Mutating a minibinder against Albugo AlNc14C3G490

The target was the AlNc14C3G490 protein from Albugo, possibly one domain of it: MPTDSELLKVAALMVMRAKAIQNRLLTVQNSIRCESLEIEILEEETLNSENRLREIEIYIVEVQEDMDACHSGMTYQEYSSELRELQAERHGELDLLQQSFLMRKSHEEKKRELEVNEASLQTNLKELHMQCCNLWDWVSQTSQHAITPPLKCL

The starting minibinder was: RRRLRYLRRRYRYLNGRIRRIARALADQGGGDPSSRRFRRRILRYLKRAQRKAKRKLLRAARDDDDDDDDDDDDEEFEA

Structure prediction before any mutation:
């Protein structure tokens, strides 16, 4: 049969472990918040790049039509130079769009991993709380009266 | 005319986007190093695009020779 001194040591160890789990849980929760902010920023940048690509594509078509319809408003070399610069801008935006998408997916994967870790820590804390309640239920059976455990049970 | 409207819209758009990215760099400071490097690369790209757009806009405004007698847009866009 455990002594009161042994029960106090077990209770102290459970409290220390619960505090450690709570501290890790706060760290994980803050990391989830940071990842969510990064994802939001990258989503906005994706939309910005998509909007700009649409505008560049429209203008490329307009320049091509002007070039095809008129051989005298600007020189052919001036139209060709304008189109070349527009295509370079288009490729730059496509590159940014791809990189924003890949970075966003990387942050989404990190967030999912953190959420799994959060759920695991919450489960461990709940199990520890239940172990504390079971310990005090066992003690209260020897005393003939219900005793409130040091950590509240659900 | 179409070209001027396109260049004005694009310059305004680039200014807004540059401002948002610069704020994100200043406010978050932190993020991980690869997010900061990515934001700096975007900012460099956007600033190059902004300088090009400004040059094209100013050149197009000059070439317009300009029966644009009620045009205060150029003065406001400099802000």
């Amino acid at each position: 049969m455990p002594t009161d001194s042994e029960l106090l040591k077990v209770a102290a160890l459970m409290v220390m472990r619960a505090k450690a789990i709570q501290n890790r849980l706060l760290t994980v929760q803050n990391s989830i918040r940071c990842e969510s902010l990064e994802i939001e920023i990258l989503e906005e940048e994706t939309l910005n790049s998509e909007n700009r690509l649409r505008e560049i594509e429209i203008y490329i078509v307009e320049v091509q039509e002007d070039m095809d319809a008129c051989h005298s408003g600007m020189t052919y070399q001036e139209y060709s130079s304008e189109l070349r610069e527009l295509q370079a801008e288009r490729h730059g935006e496509l590159d940014l769009l791809q990189q924003s998408f890949l970075m966003r997916k990387s942050h989404e994967e990190k967030k999912r991993e953190l959420e799994v870790n959060e759920a695991s820590l919450q489960t461990n804390l709940k199990e520890l709380h239940m172990q504390c309640c079971n310990l005090w239920d066992w003690v209260s059976q020897t005393s003939q009266h219900a005793i409130t455990p040091p950590l509240k049970c659900l | 005319r179409r070209r001027l409207r396109y260049l004005r819209r694009r310059y305004r758009y680039l200014n807004g986007r540059i401002r948002r990215i610069a704020r994100a760099l200043a406010d978050q400071g932190g993020g991980d190093p690869s997010s900061r490097r990515f934001r700096r690369r975007i900012l460099r790209y956007l600033k190059r695009a902004q300088r090009k757009a400004k040059r094209k806009l100013l050149r197009a405004a000059r070439d317009d020779d300009d029966d644009d007698d009620d045009d205060d847009d150029d003065e406001e866009f400099e802000a």

Every structure and outcome here came from prediction rather than measurement.

Round 1 tested Y45F on the binder's second helix, where Tyr45 packed on target Leu96. Predicted binding held steady against the parent sequence, the best design so far. Phe45 kept that contact and added target Gly92, while binder Arg9 gained a salt bridge to target Glu55. The hydroxyl seemed dispensable, but only improvements were carried forward, so Tyr45 stayed.

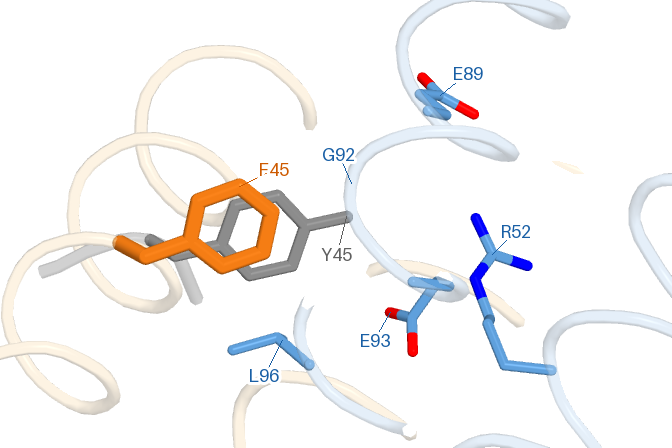
Y45F near target Gly92 and Leu96, with the old side chain gray, the new one orange and target residues blue. Here and below, any dashes link polar atoms that lie close in one sampled model; the text goes by what most predictions agree on, which may be fewer bonds.

Round 2 made L14S in the first helix, at a leucine with no consistent target contact. The predicted advantage went to the parent sequence by a wide margin, and the variant could not be placed reliably. Contacts do not explain this, though leucine may have supported the binder's own fold.

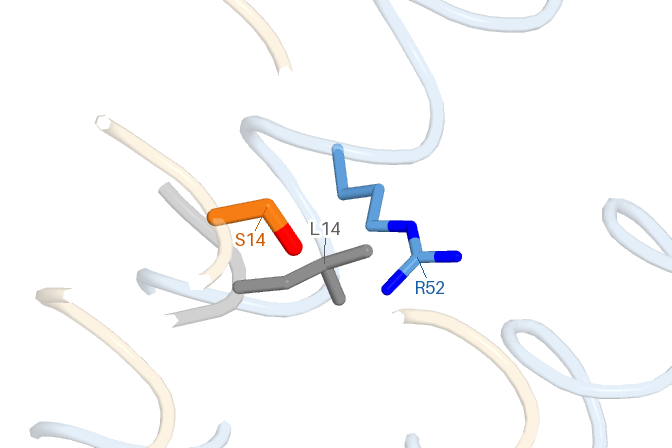
L14S overlaid on the parent's pose, near target Arg52.

Round 3 combined Y6L/Y13L/R17K in the first helix. Tyr6 packed on target Tyr59, and Tyr13 on target Asn48 and Arg52. Arg17 formed salt bridges with target Glu45 and Glu93 and a hydrogen bond with Ser49. The variant was predicted to grip more loosely than the parent sequence, and its position was uncertain. Losing two aromatic rings may have cost packing, but no single mutation could be blamed.

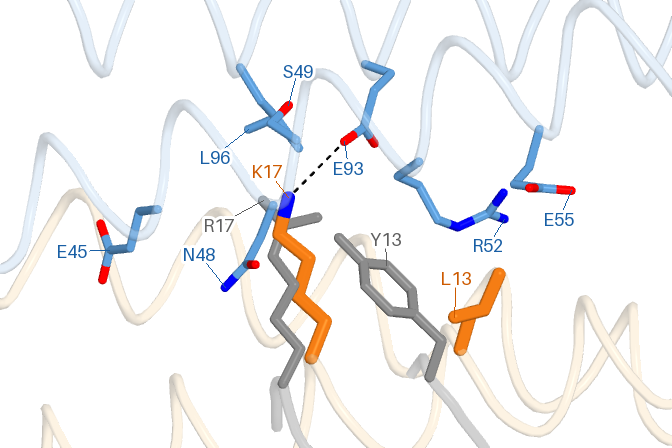
R17K and Y13L near target Glu45, Asn48, Arg52 and Glu93.

Round 4 tried L46H at a second-helix leucine that had no stable contact with the target. Predicted binding improved, and the variant became the parent sequence. His46 only grazed target Glu93 and Leu96, and binder Arg17 lost its salt bridge to target Glu45. These contacts explain little, although a polar ring may suit the nearby glutamate better than leucine did.

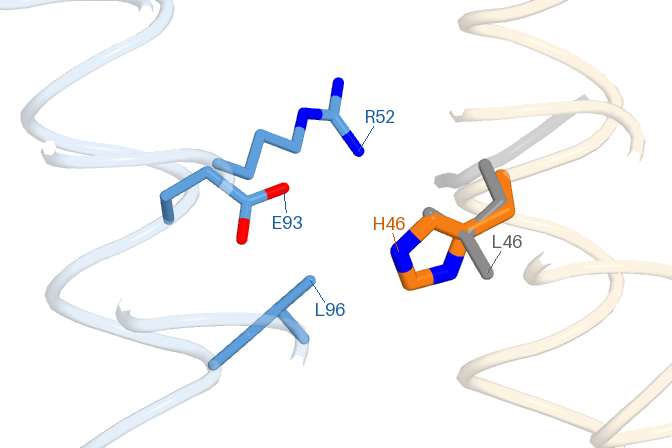
L46H near target Arg52, Glu93 and Leu96.

Round 5 made Y6V, replacing a ring that now packed on target Tyr59 and Leu86. The prediction strongly favored the parent sequence, and no dependable binding mode emerged. Valine was probably too short to cover that hydrophobic patch, and its branching near the backbone also suits helices poorly.

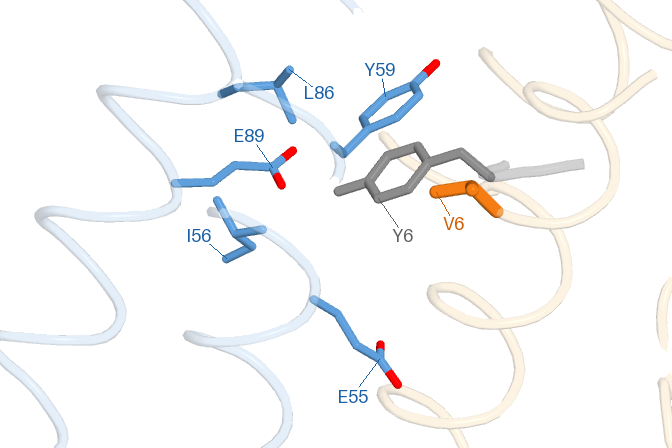
Y6V near target Ile56, Tyr59 and Leu86.

Round 6 combined R2M/Y13F/R39E. Binder Arg2 packed on target Glu62 and paired with Asp66. Tyr13 lay against target Asn48 and Arg52 and hydrogen-bonded to the Asn48 backbone. Arg39, in the second helix, bridged to target Glu38 and Glu45 and packed on Ile41. The modelled grip was far looser than the parent sequence's, with no settled placement. Glu39 may have repelled the target's glutamates, though its effect was not isolated.

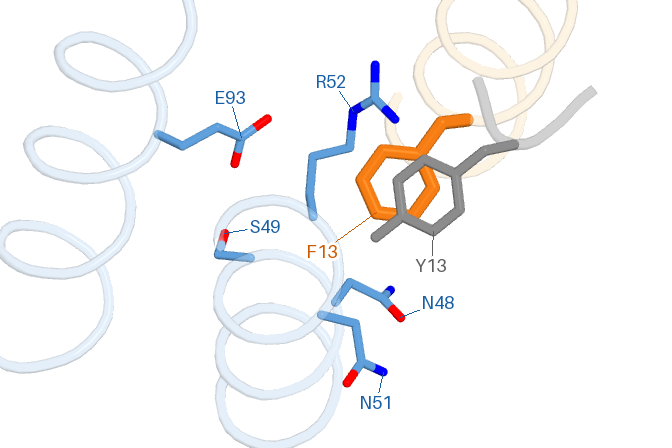
Y13F near target Asn48, Arg52 and Glu93.

Round 7 tested R2I alone, changing the first-helix arginine that met target Glu62 and Asp66. Predicted binding deteriorated relative to the parent sequence, and the arrangement of the complex was unclear. Isoleucine has no charge to offer these acids, which probably accounted for the loss.

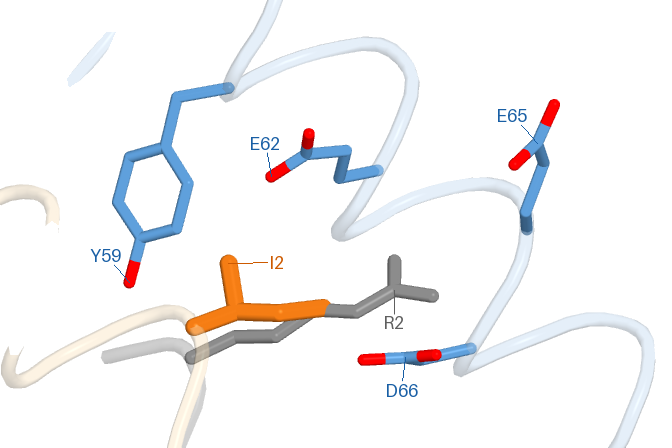
R2I near target Glu62, Glu65 and Asp66.

Round 8 made R3V next door, where arginine packed on target Tyr59 and formed a salt bridge with Glu82. The parent sequence held a large predicted advantage, and the variant found no convincing position. Arginine can lie along an aromatic ring while reaching a carboxylate, and valine likely did neither.

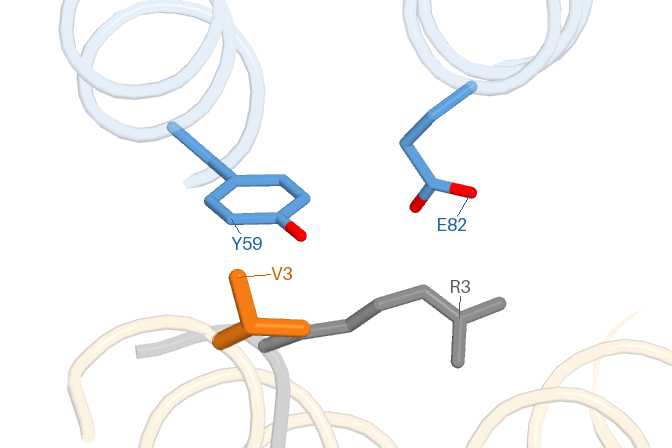
R3V near target Tyr59 and Glu82.

Round 9 tried R2D, again at the binder arginine facing target Glu62 and Asp66. The variant was expected to hold on far more loosely than the parent sequence and could not be docked with confidence. The drop exceeded that of R2I, suggesting that reversing the charge added repulsion to the lost attraction.

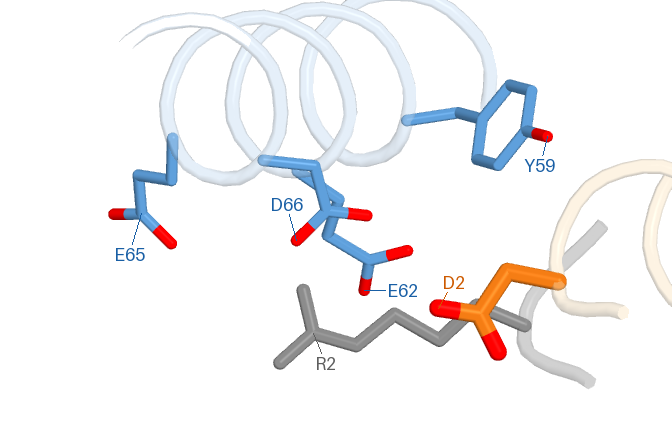
R2D near target Glu62, Glu65 and Asp66.

Round 10 combined Y6M/Q28E/K56R. Binder Tyr6 packed on target Tyr59 and Leu86, Gln28 in the loop hydrogen-bonded to target Glu38, and Lys56 in the second helix paired with target Glu85. Predicted binding fell sharply below the parent sequence's, leaving the geometry unresolved. Losing the ring or placing an acid beside Glu38 could each have contributed.

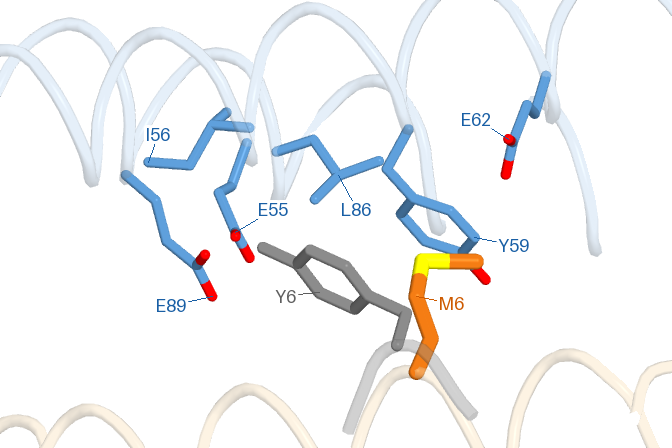
Y6M overlaid on the parent's pose, near target Ile56, Tyr59 and Leu86.

Round 11 joined Q28E/F38I/I42V. Binder Gln28 hydrogen-bonded to target Glu38. In the second helix, Phe38 packed on target Leu42, Gln99, Ser100 and Met103, while Ile42 brushed target Glu45, Leu96 and Ser100. The computed comparison heavily favored the parent sequence, and the variant's placement was unreliable. Smaller side chains may have left gaps, but the added acid was another possible cause.

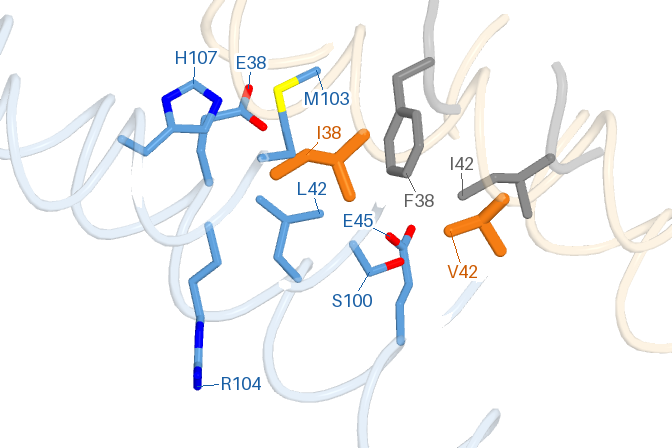
F38I and I42V overlaid on the parent's pose, near target Leu42, Glu45, Ser100 and Met103.

Round 12 made H46I, replacing the binder histidine that lightly touched target Glu93 and Leu96. The predicted grip was much looser than the parent sequence's, with no clear binding mode. Since histidine had also beaten leucine, this site appeared to prefer a polar ring to an aliphatic side chain.

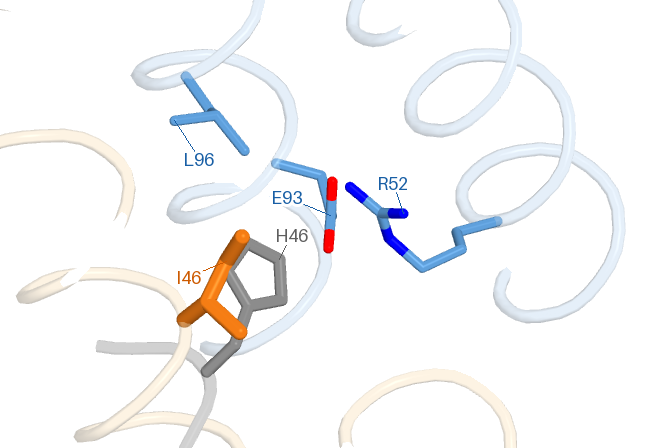
H46I near target Arg52, Glu93 and Leu96.

Round 13 tested R20K in the first helix, where arginine packed on target Glu44 and formed a salt bridge with it. Predicted binding stayed level with the parent sequence, which was retained. Lys20 reproduced both interactions, so either long, positive side chain seemed adequate.

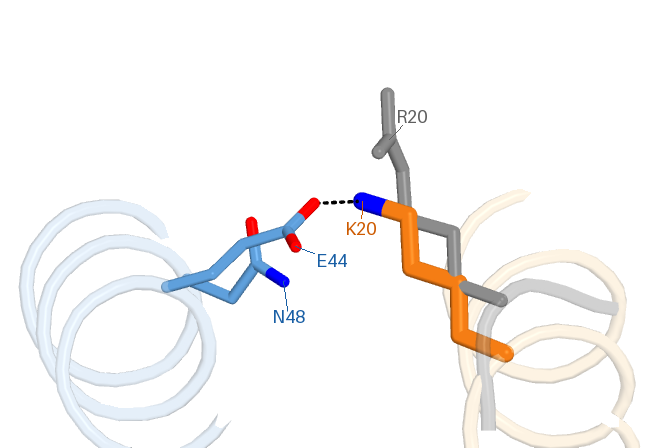
R20K near target Glu44 and Asn48.

Round 14 combined R2E/F38I/R39K. Binder Arg2 met target Glu62 and Asp66, Phe38 packed on target Leu42, Gln99, Ser100 and Met103, and Arg39 contacted target Glu38, Ile41 and Glu45. The predicted advantage lay overwhelmingly with the parent sequence, and no trustworthy complex emerged. Given R2D, an acid at position 2 might have been enough, leaving the other two mutations hard to judge.

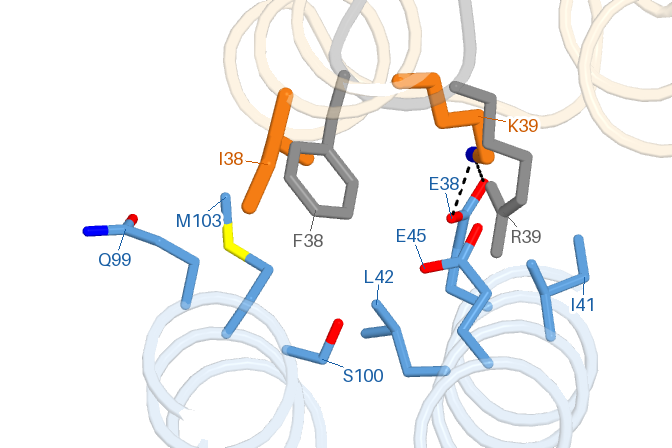
F38I and R39K near target Glu38, Leu42, Glu45 and Met103.

Round 15 made R17Q. Binder Arg17 packed on target Asn48, paired with Glu93, and hydrogen-bonded to Ser49 and the Glu45 backbone. The variant was predicted to grip more tightly and became the parent sequence. Gln17 made just a hydrogen bond to target Asn48, so the contacts do not explain the gain. Perhaps a shorter, neutral side chain fitted more easily near the target's positive Arg52.

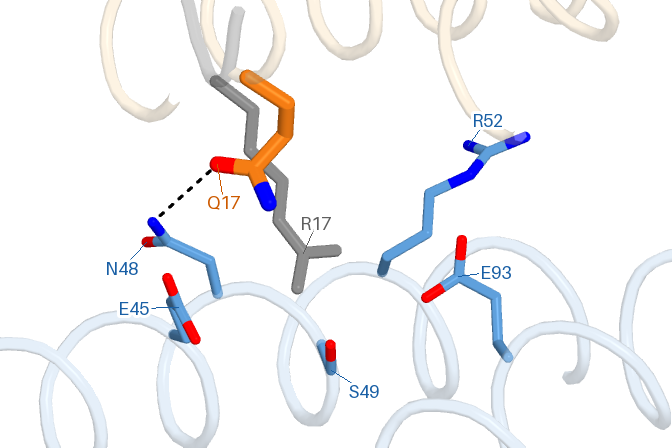
R17Q near target Glu45, Asn48, Ser49, Arg52 and Glu93.

Round 16 combined R10A/S34E/I42K. In the first helix, Arg10 packed on target Arg52 and Glu89, pairing with the acid but sitting close to Arg52's like charge. In the second, Ser34 grazed target Met103, and Ile42 grazed target Glu45 and Leu96. Predicted binding improved greatly, and all three mutations entered the parent sequence.

Ala10 only brushed target Arg52, and Glu34 still just grazed target Met103. Lys42 formed a salt bridge with target Glu45 while packing on Leu96. Binder Tyr13 gained packing and a hydrogen bond with target Glu93, and Tyr45 reached target Gly92. Binder Gln17 lost its bond to target Asn48, and Phe38 its contact with target Leu42. Relieved repulsion and lysine's fit to a partly acidic, partly hydrophobic site were both plausible causes, but neither was tested alone.

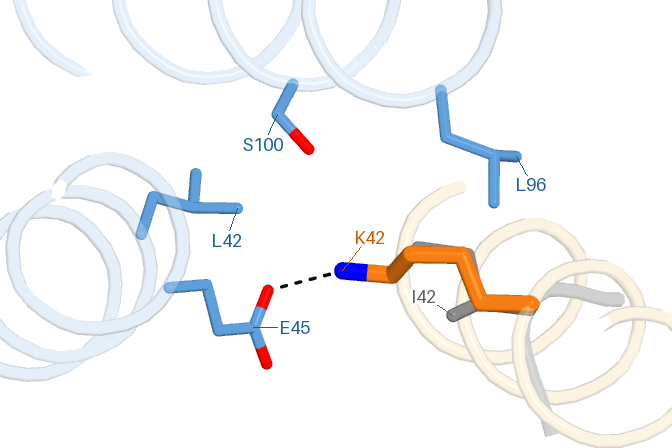
I42K near target Leu42, Glu45, Leu96 and Ser100.

Round 17 tried K52R at a second-helix lysine with no regular target contact. The predicted result was a tie, so the parent sequence stayed. The binder's new Arg52 also made no lasting contact, though its Arg41 gained a salt bridge to target Asp95. Keeping the same charge away from the interface probably changed little.

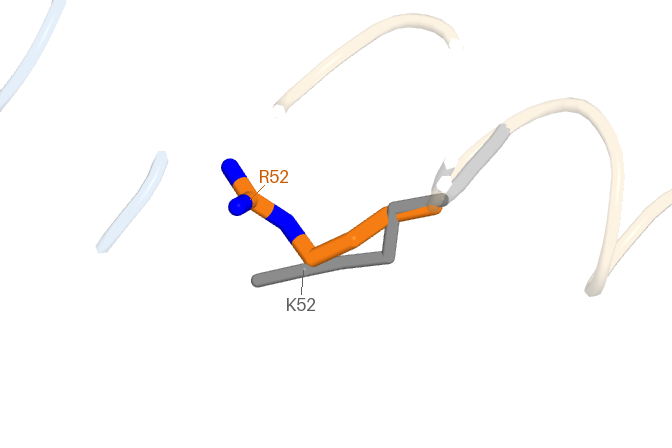
K52R, with no target residue close enough to be drawn.

Round 18 combined R9M/Y13T/Y45F. Binder Arg9 grazed target Glu55, Tyr13 packed on target Asn48, Arg52 and Glu93 and hydrogen-bonded to the last, and Tyr45 packed on target Gly92 and Leu96. The variant was predicted to grip about as tightly as the parent sequence and was not adopted.

Met9 packed on target Glu55, Thr13 packed on target Arg52 and Glu55 and hydrogen-bonded to the latter, and Phe45 added target Glu93. Binder Arg2 and Arg5 gained salt bridges to target Glu65 and Glu62, respectively, and Leu14 packed on target Arg52. However, binder Tyr6 lost contact with target Ile56 and Glu89, and Lys56 with target Glu89. Gains and losses apparently balanced.

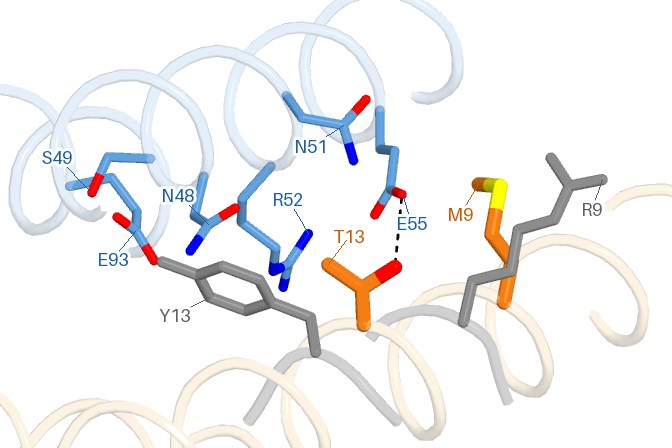
Y13T and R9M near target Asn48, Arg52, Glu55 and Glu93.

The best design came from round 16 and carried R10A/R17Q/S34E/I42K/L46H. It had a confidently modelled interface and far better predicted binding than the starting minibinder.

Its sequence was: RRRLRYLRRAYRYLNGQIRRIARALADQGGGDPESRRFRRRKLRYHKRAQRKAKRKLLRAARDDDDDDDDDDDDEEFEA

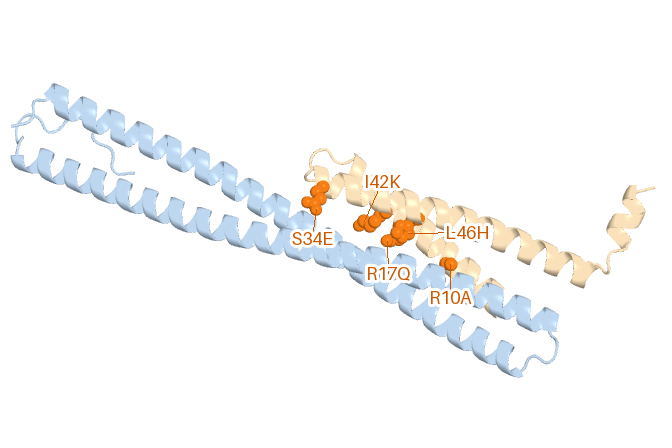
The final complex, with the target pale blue, the binder pale orange and the mutated side chains as orange spheres.

The predictions favored a binder that met this acidic helical surface with well-placed positive charges: Arg2 by target Glu62, Arg3 by target Tyr59 and Glu82, Arg39 by target Glu38, Lys42 by target Glu45 and Leu96, and Lys56 by target Glu85 and Glu89. Aromatic rings supplied much of the packing, with Tyr6 on target Ile56, Tyr59 and Leu86, Phe38 on target Gln99, Ser100 and Met103, and tyrosine or phenylalanine at position 45 on target Gly92 and Leu96. Binder His46 and Tyr13 both hydrogen-bonded to target Glu93 in the final model, though threonine could replace Tyr13 alongside other changes.

Single mutations gave the clearest warnings. The predictions disfavored an acidic or aliphatic residue at binder position 2, valine at 3 or 6, serine at 14 and aliphatic side chains at 46. They did not reward positive charge everywhere: near target Arg52 they favored neutral Gln17 and, as part of a combination, small Ala10.